Engineer: The target is a nuclear transport factor 2 family protein from an unclassified Nitrospira, possibly a single domain of it, and the design is a 93-residue minibinder.

Target sequence: MNAALMDAKQLASRYMHIVFENGDLDELYQIFHPALQFEGPLFKFASAEEYIEALKNSPPEHFGYEMIYAFEHDTTTCLIYRFTKPGVTTTMAQTFEVHHNRITHIHLIFDSSALQT

Starting design: MSRRELDEILERIIGPRLLRLLRRRMRRKLGGLMERYERRILELVEKGYSYEEAERIAEEEFPIVAARFTSDEFFRIYRAALRKAIEEARRRR

Here is the predicted structure of the unmutated complex.
């Protein structure tokens, strides 16, 4: 086993698998710090439990993504991907900051006006 | 707010590599026009306009930039990051 920590890219990839590829949402507790801060244009969450419960209450169904870029800088990974769901296609930027082998901060960036009709 | 403050918040939110990529793309497509649009947004916010009001006014004054928000998804990502950065800067004041 690599005694080194899972890096931010590995944790971000696991997040994408769980959320977009019909994974078990409870596995997010294994990769999130309990005090996770999530900031998106539509929602904010101040803990892992708050975000995971929100995901369970509105599960990501029929979500798809196509990776465009992945960048790493220090303890952060930024993913650029084309998000899809029925009737919606938008490019998103999402950053994952990692400390002590856990994701501590997520910023989700996309043009939310593209979701209003 | 100052350009330096905006740059610091943007780098924290989206990271230096994405910020550089977006700025390079915007300069390649529009030269310095996007920077002038940004300066106008900052001027309006400093005068007390909400971000939404400033964005509407600036898009009317810079229709070529507004057209790129319609046609180029990376310009839309940058606009979303700009909104988030300005809203965060206002919370700190």
């Amino acid at each position: 086993m690599n005694a080194a920590l899972m890096d931010a890219k590995q944790l971000a990839s696991r997040y994408m698998h769980i959320v977009f590829e019909n994974g078990d949402l409870d596995e997010l507790y294994q990769i999130f710090h309990p005090a996770l801060q999530f900031e998106g244009p539509l929602f904010k969450f101040a803990s892992a439990e708050e975000y995971i419960e929100a995901l369970k209450n509105s599960p990501p169904e029929h979500f798809g993504y196509e990776m465009i870029y992945a960048f790493e800088h220090d303890t952060t990974t930024c993913l650029i991907y084309r998000f899809t769901k029925p009737g919606v296609t938008t490019t998103m930027a999402q950053t994952f900051e990692v400390h002590h082998n856990r994701i501590t901060h997520i910023h989700l960036i996309f043009d939310s006006s593209a979701l209003q009709t | 707010m100052s350009r330096r403050e905006l740059d610091e918040i943007l780098e924290r939110i989206i990271g230096p590599r994405l910020l550089r990529l977006l700025r390079r793309r915007m300069r390649r497509k529009l030269g310095g026009l996007m920077e002038r649009y940004e300066r106008r947004i900052l001027e309006l916010v400093e005068k007390g306009y909400s971000y939404e009001e400033a964005e509407r006014i600036a898009e009317e004054e810079f229709p070529i930039v507004a057209a790129r928000f319609t046609s180029d998804e990376f310009f839309r990502i940058y606009r979303a990051a700009l909104r988030k950065a300005i809203e965060e800067a206002r919370r700190r004041r």

How does the design sit?

Analyst: All the structures here are models, so every effect on binding is a prediction and none is a measurement. The binder lies mainly against the target's strands. In its helix 1, I13 packs against target H107 and I109 and makes a backbone hydrogen bond to T95. Helix 2 lays P16, R17, L18 and L21 over target Y69, F71, H73, C78 and I80. Helix 6 meets target T91 and the F110 loop, and forms salt bridges from E73, R79 and K84 to target R82, D111 and E39, respectively.

Engineer: What does I77F do, in helix 6?

Analyst: It is computed to be unfavorable. Isoleucine packs against target T91, whereas the phenylalanine mutant has no reliable modeled placement on the target. The ring may be too bulky for that space, and I77 stays.

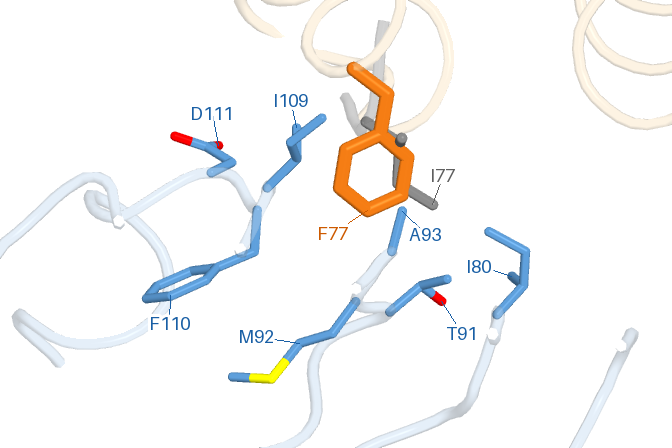
Close-up of I77F with target T91, A93, I109 and F110, the old side chain in gray, the new one in orange and target residues in blue. In every panel, a dashed line is a polar contact in that particular model; a bond that most other predictions lack is treated as absent in the text.

Engineer: And L18A, in helix 2?

Analyst: This mutant is superior by the score and becomes the working design. Leucine touches target F71, C78 and I80, and alanine keeps F71 and C78. Elsewhere, binder I14 now reaches target I109, and binder F74 reaches target I68. A smaller side chain plausibly lets the neighboring helices settle closer, which would repay the lost contact.

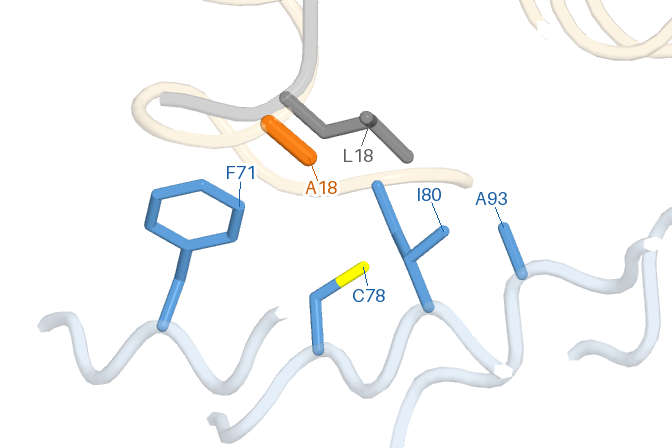
Close-up of L18A with target F71, C78, I80 and A93.

Engineer: What about R79Y, in helix 6?

Analyst: It is predicted to be beneficial, so it joins L18A in the working design. Arginine forms a salt bridge with target D111, while tyrosine has no persistent contact with the target. The contacts don't explain the gain, though that salt bridge appears dispensable.

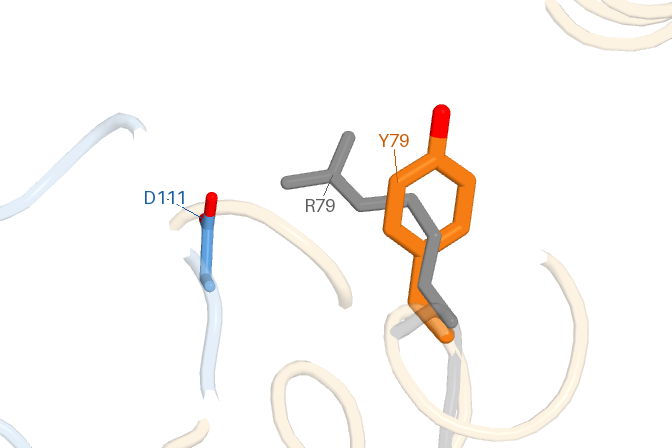
Close-up of R79Y with target D111.

Engineer: How does A81R fare, on the same helix?

Analyst: It is computed to be strongly unfavorable and is dropped. Alanine only grazes target I109, and with arginine the model finds no convincing binding arrangement. A light contact need not mean spare room: a long, charged side chain probably cannot fit against this hydrophobic spot.

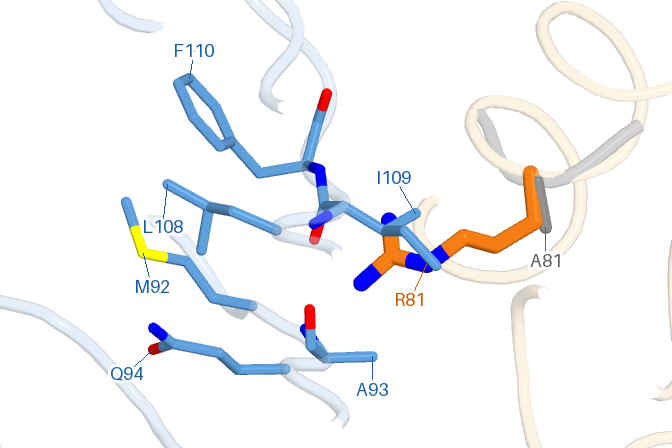
Close-up of A81R, laid onto the earlier design's pose, with target M92, A93, I109 and F110.

Engineer: What happens with P16T, in helix 2?

Analyst: The mutant is far inferior by the score, so proline remains. P16 rests against target H73, and with threonine the complex becomes uncertain. Proline offers a compact nonpolar ring and restricts the backbone, so it may both fit the histidine and shape the start of this helix.

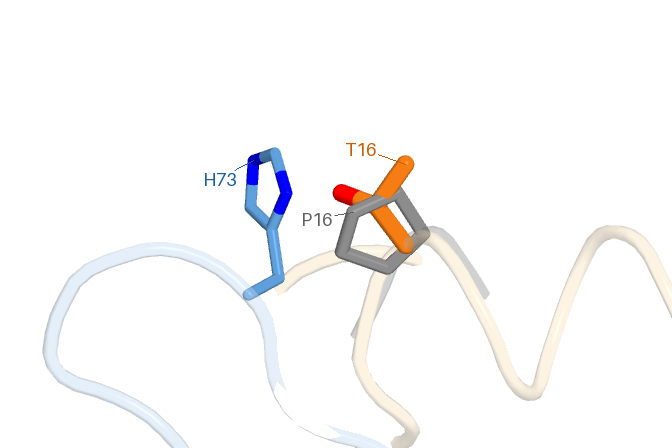
Close-up of P16T, laid onto the earlier design's pose, with target H73.

Engineer: Take R25W/E73L, in helices 2 and 6.

Analyst: Together they are predicted to be strongly deleterious, and neither is kept. Binder R25 only brushes target Y69. Binder E73 pairs with target R82, and both hydrogen-bonds to and packs against target T91. The mutant has no dependable pose. Leucine cannot make those polar interactions, and tryptophan adds bulk, but either substitution could be responsible.

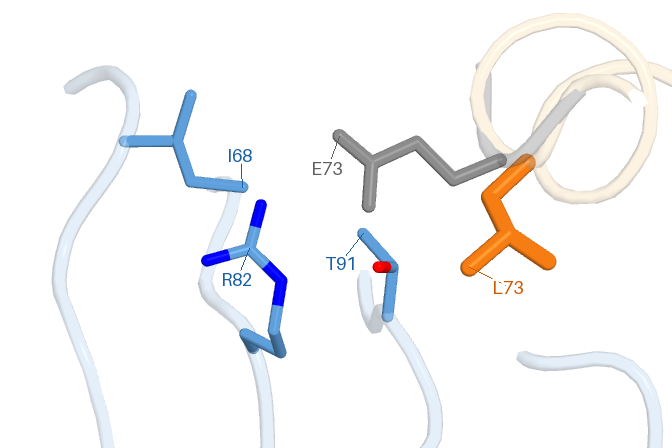
Close-up of E73L, laid onto the earlier design's pose, with target I68, R82 and T91.

Engineer: What of I13R, in helix 1?

Analyst: It is computed to be highly unfavorable, and the working design is unchanged. Isoleucine lies against target H107 and I109 while its backbone bonds to T95. With arginine, the binder cannot be placed with confidence. Arginine could in principle make the same backbone bond, so the likelier problem is replacing a branched hydrophobic side chain with a long, charged one.

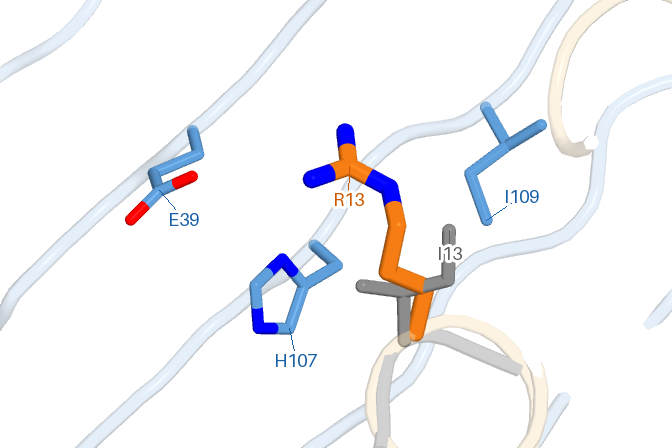
Close-up of I13R, laid onto the earlier design's pose, with target E39, H107 and I109.

Engineer: And E73K by itself?

Analyst: By the score it is far inferior, so glutamate stays. Lysine puts a positive charge where the salt bridge to target R82 was, and its side chain cannot accept a hydrogen bond from target T91. No trustworthy pose emerges. Repulsion and the lost bond are both reasonable explanations, and here the effect belongs to position 73 alone.

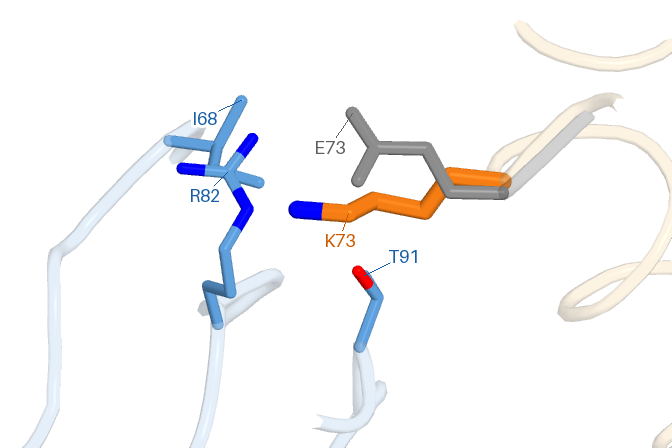
Close-up of E73K, laid onto the earlier design's pose, with target I68, R82 and T91.

Engineer: How about I14L/R17K, in helices 1 and 2?

Analyst: The pair is predicted to be beneficial, and both enter the working design. Leucine packs against target I109, as isoleucine does. Lysine keeps arginine's contact with target F71 and its hydrogen bond to the backbone of target E72, and also packs against E72. These conservative substitutions may refine the fit, but neither can take the credit alone.

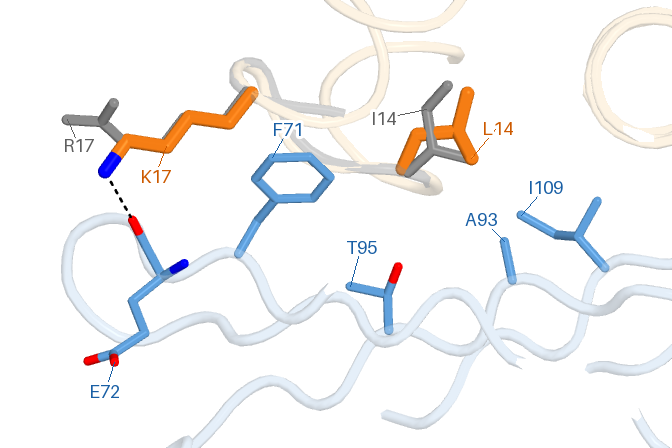
Close-up of I14L/R17K with target F71, E72, A93, T95 and I109.

Engineer: What does K17Y then do?

Analyst: It is computed to be very unfavorable, and lysine is retained. Tyrosine still packs against target F71 and E72 and adds H73, but the hydrogen bond to the E72 backbone disappears. Binder K84 also loses a hydrogen bond to the backbone of target E39. Extra packing seems a poor substitute for a flexible, positive donor that can reach the strand's backbone, as both arginine and lysine do.

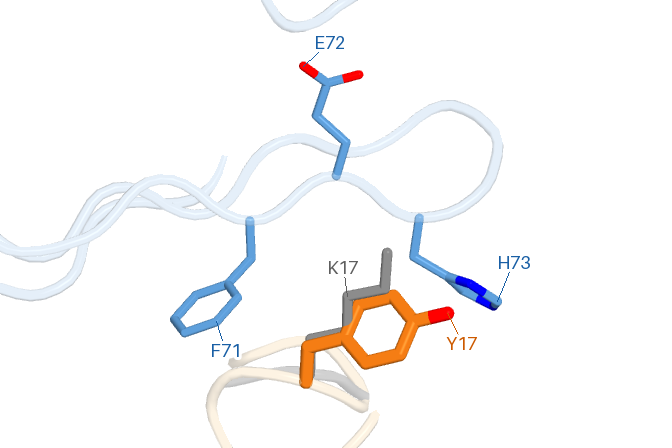
Close-up of K17Y with target F71, E72 and H73.

Engineer: And L21I/E73D, in helices 2 and 6?

Analyst: That mutant is much inferior by the score and is set aside. At 21, leucine touches target Y69 and F71, but isoleucine holds only F71. At 73, aspartate keeps the hydrogen bond and packing with target T91 but loses the salt bridge to target R82. Binder K17 also stops packing against target E72. Both new side chains may lack reach, although their effects cannot be separated.

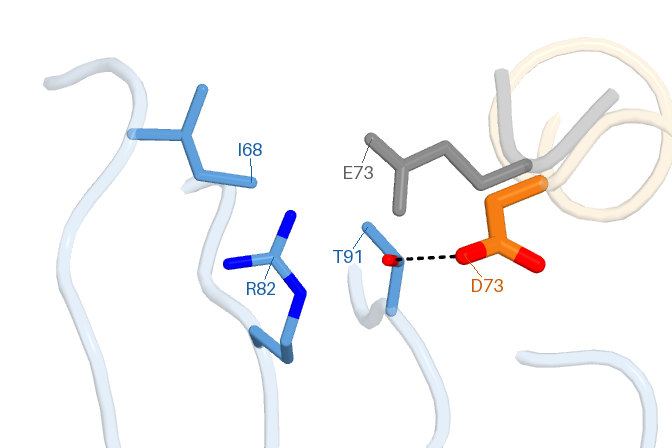
Close-up of E73D with target I68, R82 and T91.

Engineer: What about L21F?

Analyst: The substitution is predicted to be beneficial and is carried into the working design. Phenylalanine has the same partners as leucine, target Y69 and F71. Since both are aromatic, a broad, flat ring probably covers them more fully.

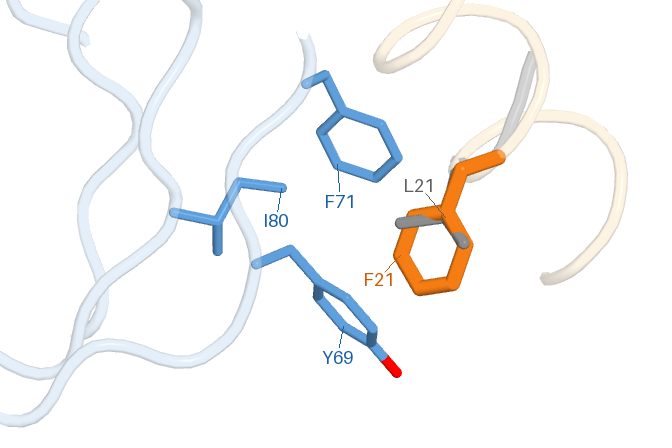
Close-up of L21F with target Y69, F71 and I80.

Engineer: How does R12E come out, in helix 1?

Analyst: It is predicted to be neutral, so R12 stays. Arginine just skims target T95 and H107, and glutamate skims only H107. Reversing the charge has little effect, which suggests a position at the rim of the interface.

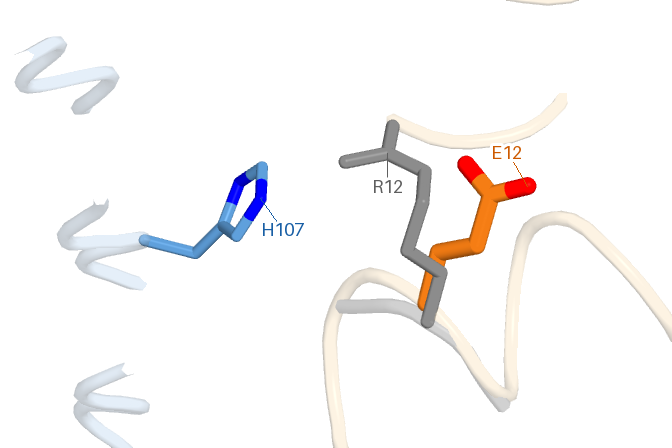
Close-up of R12E with target H107.

Engineer: What happens with I77Y?

Analyst: It is computed to be strongly unfavorable and is not adopted. In place of isoleucine's packing against target T91, there is no well-defined complex. Phenylalanine also unsettles the pose here, so ring bulk is a likelier common cause than tyrosine's hydroxyl.

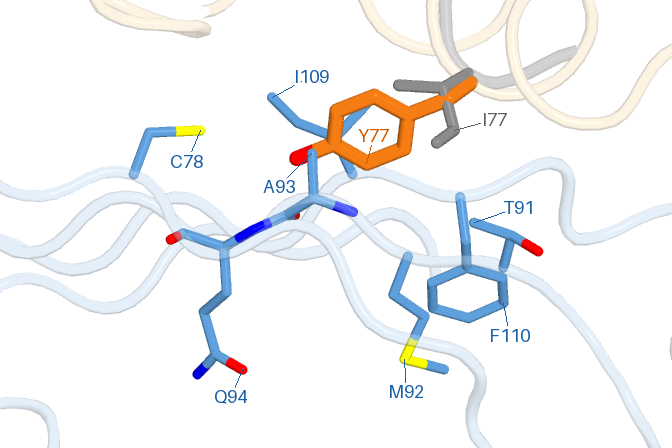
Close-up of I77Y, laid onto the earlier design's pose, with target T91, A93, I109 and F110.

Engineer: And R12L?

Analyst: It is about level with the working design by the score, and arginine remains. Leucine makes the same glancing contacts with target T95 and H107. Positive, negative and hydrophobic side chains all fare similarly, presumably because none engages the target much.

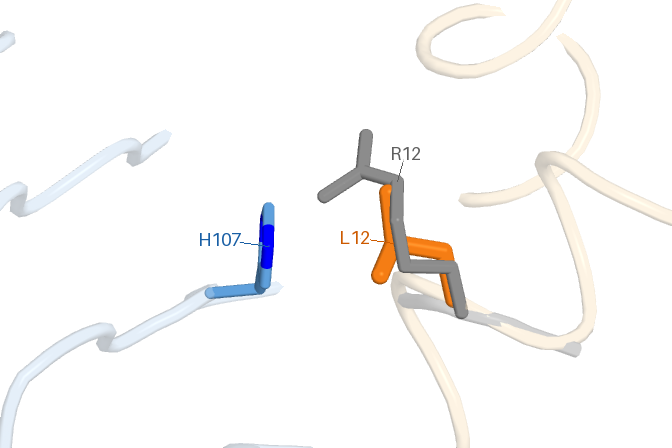
Close-up of R12L with target H107.

Engineer: What does L14M do, in helix 1?

Analyst: Its predicted effect is neutral, and leucine is kept. Methionine packs against target I109 just as leucine does, so this spot seems to accept more than one aliphatic shape.

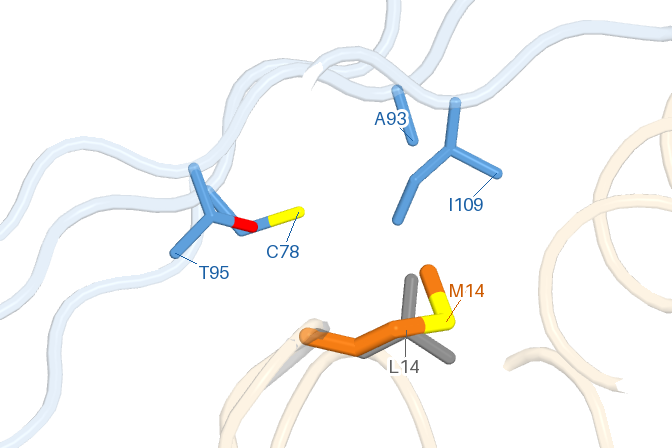
Close-up of L14M with target C78, A93, T95 and I109.

Engineer: Which design is best overall?

Analyst: The one carrying I14L/R17K/L18A/L21F/R79Y. It is far superior to the start by the score, and its interface is modeled with confidence.

Final design: MSRRELDEILERILGPKALRFLRRRMRRKLGGLMERYERRILELVEKGYSYEEAERIAEEEFPIVAARFTSDEFFRIYYAALRKAIEEARRRR

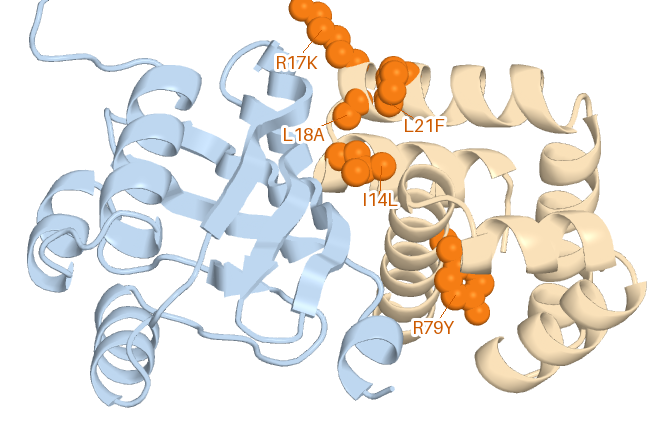
The whole final complex, with the target in pale blue, the binder in pale orange and the side chains that differ from the start as orange spheres.

Engineer: So what does this target want from a binder?

Analyst: The predictions favor closely fitted hydrophobic packing on its strands, supported by well-placed polar groups. Binder helix 1 supplies isoleucine at 13, against target H107 and I109, and an aliphatic side chain at 14, against I109. In helix 2, the preference is for proline at 16 against target H73, a flexible positive donor at 17 for the backbone of target E72, a small residue at 18 against target F71 and C78, and phenylalanine at 21 against target Y69 and F71.

In helix 6, they favor keeping I77 against target T91 and a small A81 against target I109. Glutamate is the best supported choice at 73, where the final model keeps its hydrogen bond to target T91, though not its salt bridge to target R82. Binder R76 and K84 form salt bridges with target D111 and E39, while position 79 does not need one and position 12 is tolerant. Binder E88 and R91 remain near like charges on target E39 and K44, at an untested cost.

The predictions argue against aromatic rings at binder 77, tyrosine at 17, threonine at 16, arginine at 13 or 81, and a positive charge at 73.